# Designing a minibinder against a nuclear transport factor 2 family protein

The starting design is a 68-residue minibinder modelled against a nuclear transport factor 2 family protein from an unclassified Novosphingobium. All structures and binding outcomes here come from computer prediction, and none is measured.

Target sequence: MSEELLQQMLDYKEIIELKARFGRLADAKDWEGFKNVFTPDATFDLGNGQLMHGGETYAYAVRDMLKGATSLHRFLMPEITFEGPTEARGIWMINDYNEWQPDPKTGERCGYKGYGREYETYRKINGAWKITSWRLRYDRLDPLPREPLPKSIAGGPDTLRDDAYLSAVVNPRGS

Starting binder sequence: MEFEFTPKEGSVAAELFLNPASFLEKSDEERKENIKEYMKLDDEEAEKKLKKFKEFLDKYFGEIKINR

The two are predicted to dock like this:
């Protein structure tokens, strides 16, 4: 296998993992980590051609928008095209779930599910791949049903059930 | 400094901003009507929410311009 082909395979892996961190860090509300997925001069287009500039600005906009929300971003089946040793483009399918705290007066759910695509460009800078432009296009954006969840299931999942077997496998005993 | 939305405000703002045909590309009067529908508010309260949504956009996007 040529050295160039091997390097492109490693670059592909790094870009896939970069996008995985994009979703995981936003969902974990790690805004310092999230902003570092982008170049400082990255551009962001929500679909109207007007661009937000700066990875830090975008990260803090997302932070403020998703305050009080549980978000689950899933990125699927990317098409990655290399345009040189330090430049690439990507097309991703996205499914996302976003739910804010319910209305305290009515108990109504606040949130939506999105289905669409994200278009990105990447640059390799100082040996690390980063997102340098990002564009979102929803094909479908569905509000959650407004009725409250049943009392048996509400809020986040981490404390709903703790199987002793699953806990031991996923979180081995340690510090 | 963080911007403060209530949960209802945050969810509605996100739905409206993520569909430019619902907010970013609209006039202020059309934006207010969309807010009234989504939040079930009268004109006066919807005007307050419109100002708050525009403050968020101004903070992070700067002056909002209509492309069309």
């Amino acid at each position: 296998m040529s050295e160039e082909l091997l390097q492109q395979m490693l670059d592909y892996k790094e870009i896939i993992e970069l996008k995985a961190r994009f979703g995981r860090l936003a969902d974990a509300k790690d805004w310092e980590g999230f902003k570092n997925v982008f170049t400082p001069d990255a551009t962001f287009d929500l679909g109207n051609g007007q661009l937000m500039h700066g990875g830090e600005t975008y990260a803090y906009a997302v932070r403020d928008m998703l305050k009080g929300a549980t978000s689950l971003h899933r990125f699927l089946m990317p098409e990655i095209t290399f345009e040189g040793p330090t430049e690439a483009r990507g097309i991703w399918m996205i499914n996302d779930y976003n739910e804010w705290q319910p209305d305290p007066k009515t108990g109504e759910r606040c949130g939506y599910k999105g289905y669409g695509r994200e278009y990105e460009t990447y640059r390799k800078i100082n040996g690390a791949w980063k997102i340098t432009s990002w564009r979102l296009r929803y094909d479908r954006l569905d509000p959650l049903p407004r009725e409250p969840l049943p009392k048996s299931i509400a809020g986040g999942p981490d404390t709903l059930r703790d199987d002793a077997y699953l806990s031991a496998v996923v979180n081995p005993r340690g510090s | 400094m963080e911007f403060e939305f209530t949960p209802k405000e945050g969810s509605v703002a996100a739905e409206l901003f993520l569909n430019p045909a619902s907010f970013l590309e609209k006039s202020d009067e059309e934006r207010k009507e969309n807010i009234k529908e989504y939040m079930k508010l009268d004109d006066e309260e919807a005007e307050k929410k419109l100002k708050k949504f525009k403050e968020f956009l101004d903070k992070y996007f700067g002056e909002i311009k209509i492309n069309r």

The binder's N-terminal loop lies along the target helix bearing Asp64 and Met65, and its first helix rests on target Trp100, Cys110 and Tyr112. The next loop reaches target Gly47 and Asn48, while binder Phe56, Tyr60 and Phe61 cover the target helix and neighbouring strands. All mutations are in the binder.

## Step 1: Lys8Arg

Q: Binder Lys8, in the first helix, rests against target Cys110. Is Lys8Arg worth pursuing for binding?

A: Yes, it is predicted to bind better, and it becomes the running best. Arginine keeps the Cys110 contact and forms a salt bridge with target Glu108. Its long, positively charged side chain probably gains enough there to offset lying near target Arg146.

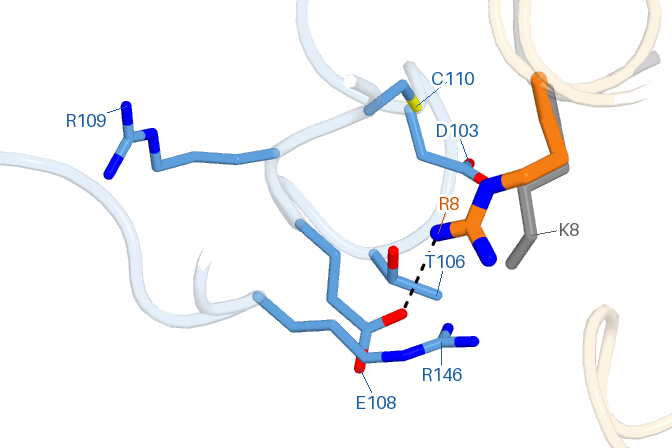
Lys8Arg near target Glu108, Cys110 and Arg146, with the old side chain gray, the new one orange and target residues blue. Dashes in these pictures mark polar contacts in a single prediction; the description keeps to bonds found in a majority of the models.

## Step 2: Ser11Val and Leu24Ile

Q: Binder Ser11, in the first helix, meets target Trp100 and Cys110, while loop residue Leu24 grazes target Leu46. Would Ser11Val with Leu24Ile be preferred over the running best?

A: No, the running best is predicted to bind better. Val11 touches the same partners as serine, and Ile24 only brushes target Asn48 and Gln50. The branched side chains seem to add little, but either could be responsible for the loss.

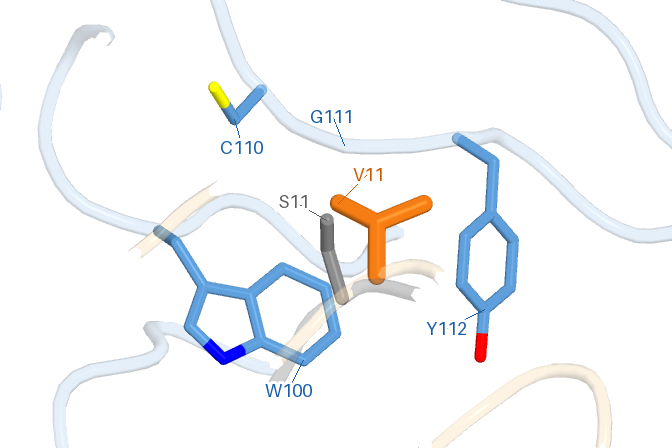
Ser11Val beside target Trp100, Cys110, Gly111 and Tyr112.

## Step 3: Phe3Met

Q: Binder Phe3, in the N-terminal loop, lies against target Asp64 and hydrogen-bonds to it through the backbone. If the binder carried Phe3Met, would binding get stronger?

A: No, it is predicted to weaken greatly. Met3 finds no stable partner, binder Glu4 loses its salt bridge to target Lys67, and binder Phe5 leaves target Met65. The rigid ring may hold this whole loop in place.

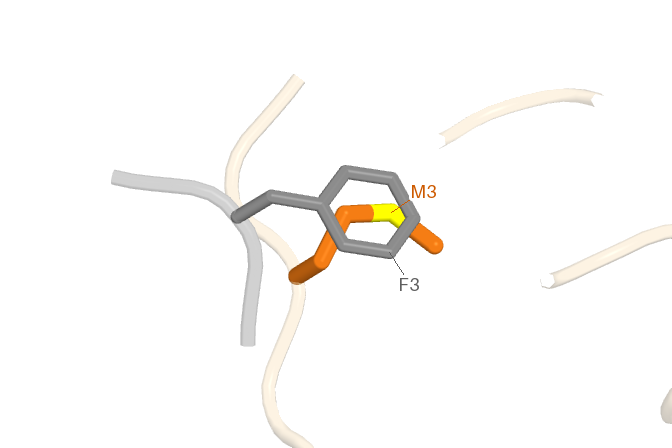
Phe3Met, with the old binder laid onto the new pose and no target residue close enough to draw.

## Step 4: Ser11Gln and Tyr38Glu

Q: Binder Ser11 touches target Trp100 and Cys110, and the backbone of Tyr38, in the second helix, hydrogen-bonds to target Arg146. Imagine a version with Ser11Gln and Tyr38Glu. How would its affinity compare?

A: Its predicted affinity is higher, so both mutations join the running best. Gln11 keeps serine's partners and hydrogen-bonds to the backbone of target Gly111, while Glu38 retains the backbone bond to Arg146. Glutamine's longer polar reach is a plausible explanation, though the pairing leaves the credit unsettled.

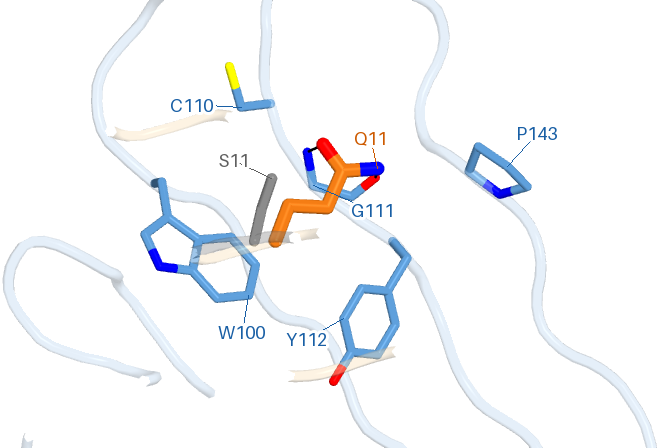
Ser11Gln among target Trp100, Cys110, Gly111 and Tyr112.

## Step 5: Pro7Glu

Q: Binder Pro7, early in the first helix, nestles against target Gln101, Pro102, Pro104 and Cys110. So if I introduce Pro7Glu, does binding go down?

A: Yes, predicted binding drops sharply. Glu7 touches target Trp100 and hydrogen-bonds to the Gln101 backbone, but gives up Pro102, Pro104 and Cys110. A compact, nonpolar ring probably fits this proline-rich loop better than a flexible acid does.

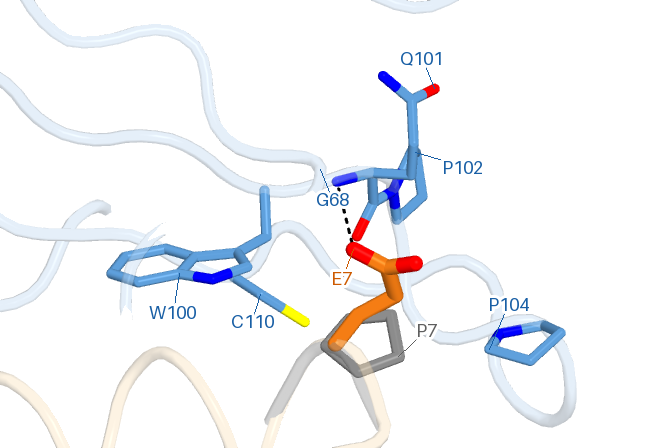
Pro7Glu near target Trp100, Gln101, Pro102, Pro104 and Cys110.

## Step 6: Gln11Lys and Phe56Tyr

Q: Binder Gln11 hydrogen-bonds to target Gly111, and Phe56, in the third helix, covers target Ala61 and Met65. Would one anticipate weaker binding from Gln11Lys with Phe56Tyr?

A: Yes, much weaker binding is predicted. Lys11 reaches target Tyr112 but lacks the Gly111 hydrogen bond. Tyr56 bonds to the Ala61 backbone but leaves Met65. Losing a polar anchor, adding a hydroxyl at a greasy patch, or both could account for the drop.

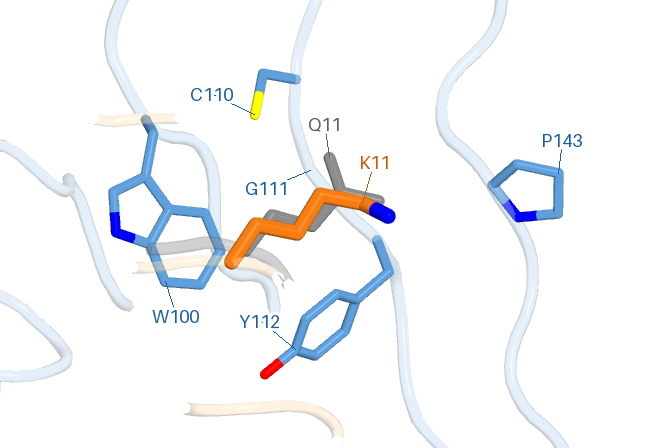
Gln11Lys beside target Trp100, Cys110, Gly111 and Tyr112.

## Step 7: Leu18Ile

Q: Binder Leu18, late in the first helix, leans on target Met65. Is Leu18Ile worth pursuing for binding?

A: No, it is predicted to bind worse. Ile18 contacts target Tyr112 and Tyr138 instead, and binder Ala13 also loses Met65. Since the two side chains are similarly hydrophobic, their shape probably makes the difference.

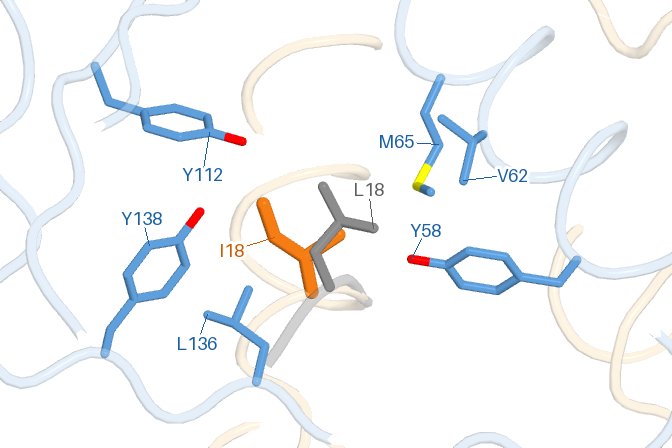
Leu18Ile among target Tyr58, Met65, Tyr112 and Tyr138.

## Step 8: Phe5Ile and Pro20Val

Q: Binder loop residues Phe5 and Pro20 rest on target Met65 and Leu46, respectively. Would Phe5Ile with Pro20Val be preferred over the running best?

A: No, the running best is predicted to bind far better. The variant cannot be placed reliably on the target, so no new contacts can be read. Removing an aromatic ring or loosening a proline-stiffened loop might be the cause.

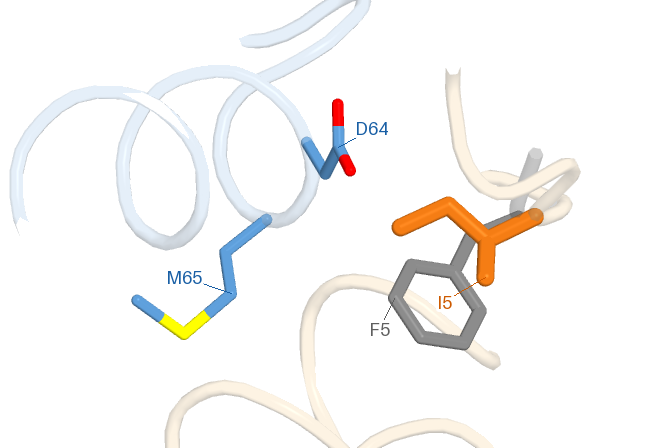
Phe5Ile near target Asp64 and Met65.

## Step 9: Gly10Ser and Gln11Met

Q: In the binder's first helix, Gly10 skims target Met65 and Trp100, while Gln11 bonds to target Gly111. If the binder carried Gly10Ser and Gln11Met, would binding get stronger?

A: No, the prediction is much weaker binding. Ser10 meets Trp100 and Met11 reaches target Pro143, but the Gly111 hydrogen bond disappears, and binder Phe5 and Ala13 lose Met65. Methionine cannot replace the amide's hydrogen bond, and serine may crowd a tight spot; their effects are not separated.

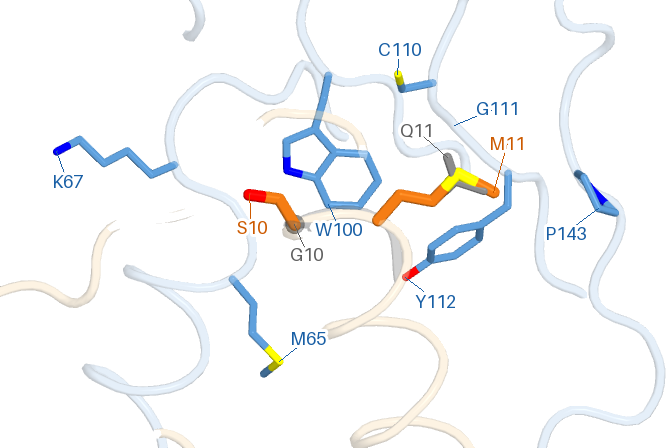
Gly10Ser and Gln11Met near target Met65, Trp100, Cys110, Gly111 and Pro143.

## Step 10: Arg8Gly

Q: Binder Arg8 pairs with target Glu108, hydrogen-bonds to the Arg109 backbone and touches Cys110 and Arg146. Imagine a version differing only by Arg8Gly. How would its affinity compare?

A: Its predicted affinity is lower. Gly8 makes only glancing contact with Cys110, and binder Pro7 slips off target Pro104 and Cys110. As in step 1, arginine's reach and charge appear to secure this target loop.

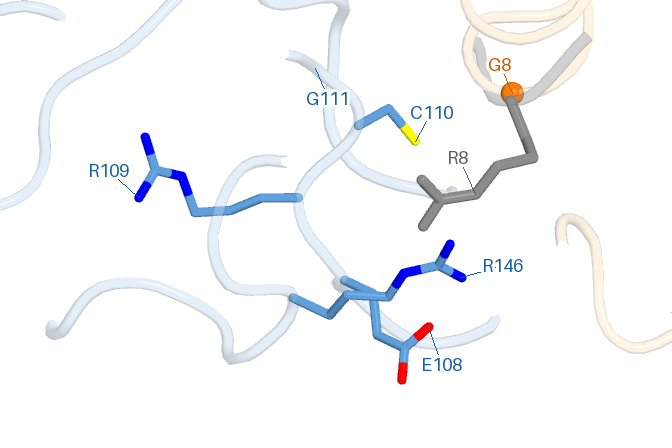
Arg8Gly near target Glu108, Arg109, Cys110 and Arg146.

## Step 11: Glu2Leu and Pro7Asp

Q: Binder Glu2, in the N-terminal loop, forms salt bridges with target Arg63 and Lys67, and Pro7 sits against the target's proline-rich loop. So if I introduce Glu2Leu and Pro7Asp, does binding go down?

A: Yes, it drops in the prediction. The pose shifts: Leu2 touches Arg63 without charge pairing, and Asp7 holds target Gln101 and Pro104 but loses Pro102 and Cys110. Binder Phe3, Glu4 and Phe5 also lose interactions. This fits step 5's hint that acids suit position 7 poorly, although the missing salt bridges could matter too.

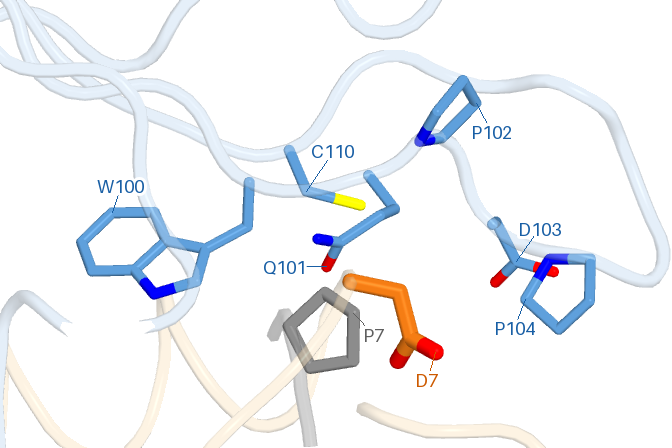
Pro7Asp near target Gln101, Pro102, Pro104 and Cys110.

## Step 12: Ala21Gly and Leu24Val

Q: In the loop after the binder's first helix, Ala21 touches target Gly47, and Leu24 touches target Leu46 and Asn48. Would one anticipate weaker binding from Ala21Gly with Leu24Val?

A: No, better binding is predicted, and both mutations enter the running best. Gly21 makes a backbone-to-backbone hydrogen bond with Leu46, Val24 stays on Leu46, and binder Pro20 moves onto target Asp45 and Leu136. Trimming the pair probably lets the loop settle against the target strand, though neither is tested alone.

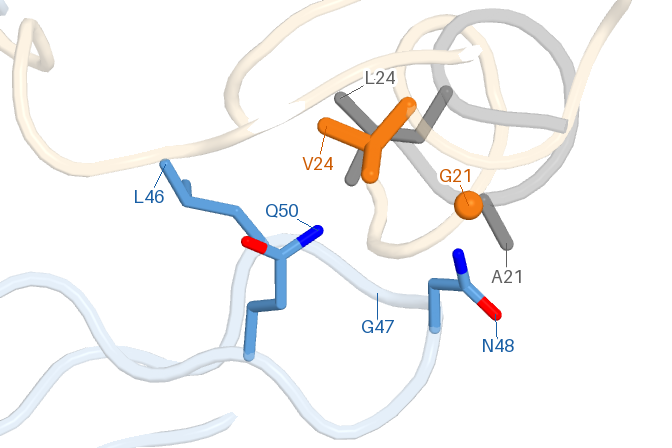
Ala21Gly and Leu24Val beside target Leu46, Gly47, Asn48 and Gln50.

## Step 13: Phe5Val and Phe61Glu

Q: Binder Phe5 lies on target Met65, and Phe61, in a loop after the third helix, fits among target Leu46, Met52, Tyr58 and Ala61. Is Phe5Val with Phe61Glu worth pursuing?

A: No, it is predicted to bind far worse. Val5 has no lasting target contact, and Glu61 merely grazes target Gln50. Valine is probably too short to reach Met65, and a charged group is a poor match for the hydrophobic cluster. Either could dominate.

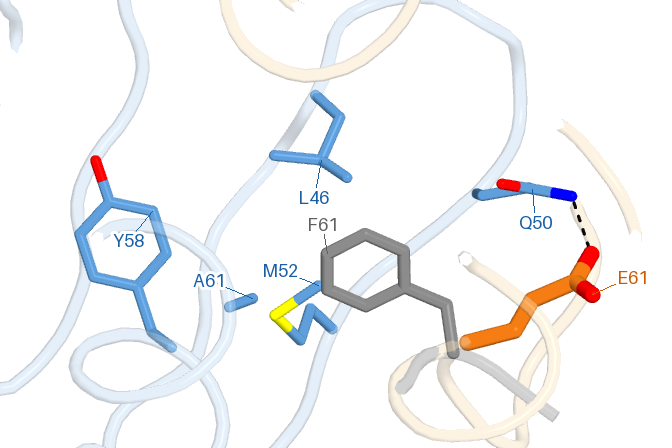
Phe61Glu near target Leu46, Gln50, Met52, Tyr58 and Ala61.

## Step 14: Glu15Gln and Phe17Tyr

Q: In the binder's first helix, Glu15 touches target Tyr112 and Leu141, and Phe17 presses on target Met65. Would Glu15Gln with Phe17Tyr be preferred over the running best?

A: No, the running best has much stronger predicted binding. Gln15 keeps only Leu141, and Tyr17 leaves Met65 for a faint contact with target Leu46. As in step 6, an added hydroxyl may sit badly near Met65, but the lost charge at position 15 could also contribute.

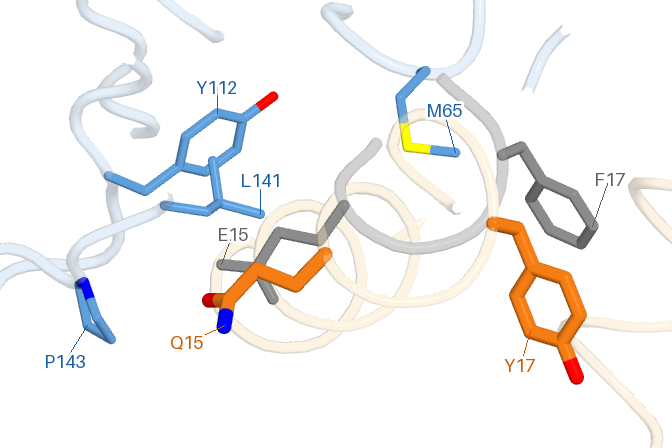
Glu15Gln and Phe17Tyr near target Met65, Tyr112 and Leu141.

## Step 15: Glu38Thr

Q: Binder Glu38 hydrogen-bonds to target Arg146 through its backbone. If the binder carried Glu38Thr, would binding get stronger?

A: No, predicted binding stays about the same, and the running best keeps Glu38. Threonine makes the same backbone bond, as tyrosine did, which suggests that the side chain matters little here.

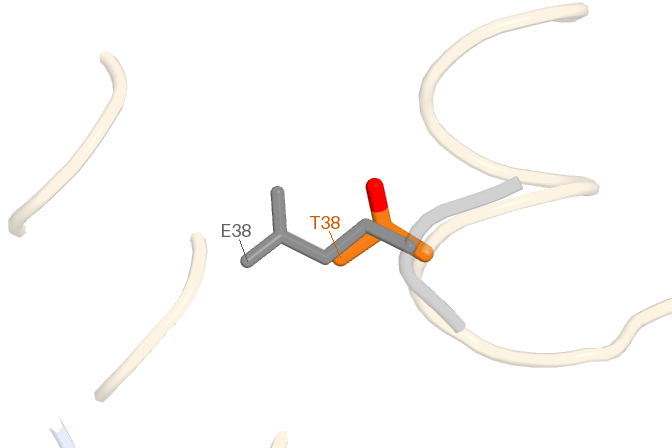
Glu38Thr, with no target residue close enough to draw.

## Step 16: Leu18Met

Q: Binder Leu18 now contacts target Tyr58 and Met65. Imagine a version differing only by Leu18Met. How would its affinity compare?

A: Its predicted affinity is lower. Met18 keeps both partners and adds target Trp134, so the contacts do not explain the loss. Taken with step 7, this suggests a preference for leucine's particular shape.

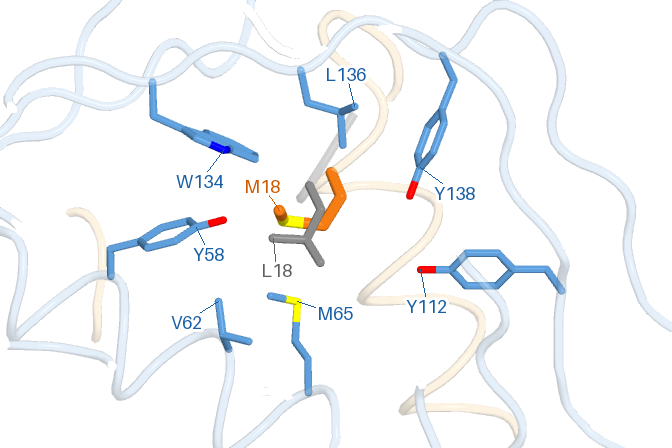
Leu18Met among target Tyr58, Met65 and Trp134.

## The final design

The best design overall comes from step 12 and carries Lys8Arg, Ser11Gln, Ala21Gly, Leu24Val and Tyr38Glu. It is predicted to bind far better than the starting design, with a confidently modelled interface.

Final binder sequence: MEFEFTPREGQVAAELFLNPGSFVEKSDEERKENIKEEMKLDDEEAEKKLKKFKEFLDKYFGEIKINR

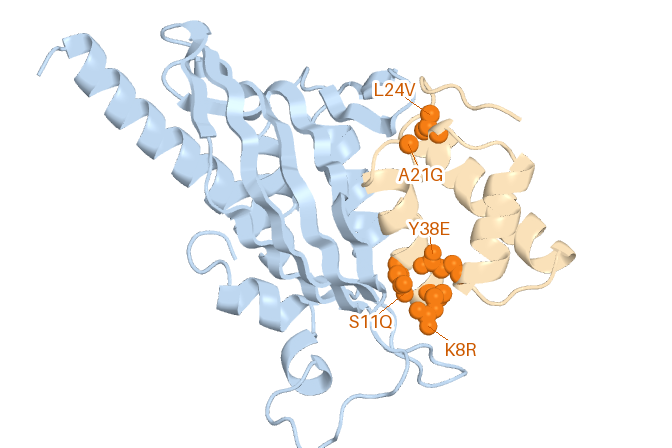
The final complex, with the target pale blue, the binder pale orange and side chains that differ from the start as orange spheres.

## What this target wants

The predictions favor hydrophobic cover for target Met65, supplied by binder Phe5, Phe17, Leu18 and Phe56, with binder Phe61 filling the cluster around target Leu46 and Met52. Binder Phe3 appears to steady the N-terminal loop, where Glu2 and Glu4 meet the target's positive charges.

Along the target stretch from Trp100 to Tyr112, they favor a compact proline at binder position 7, an arginine at 8 that reaches Glu108, and a glutamine at 11 that bonds to the Gly111 backbone. Beside target Leu46, they favor the smaller pair Gly21 and Val24. Binder position 38 appears tolerant.

The predictions disfavor methionine at 3, glutamate at 7, glycine at 8, and isoleucine or methionine at 18. Less certainly, because the evidence comes from paired mutations, they argue against shrinking Phe5, charging position 61, replacing Gln11, or turning Phe17 or Phe56 into tyrosine.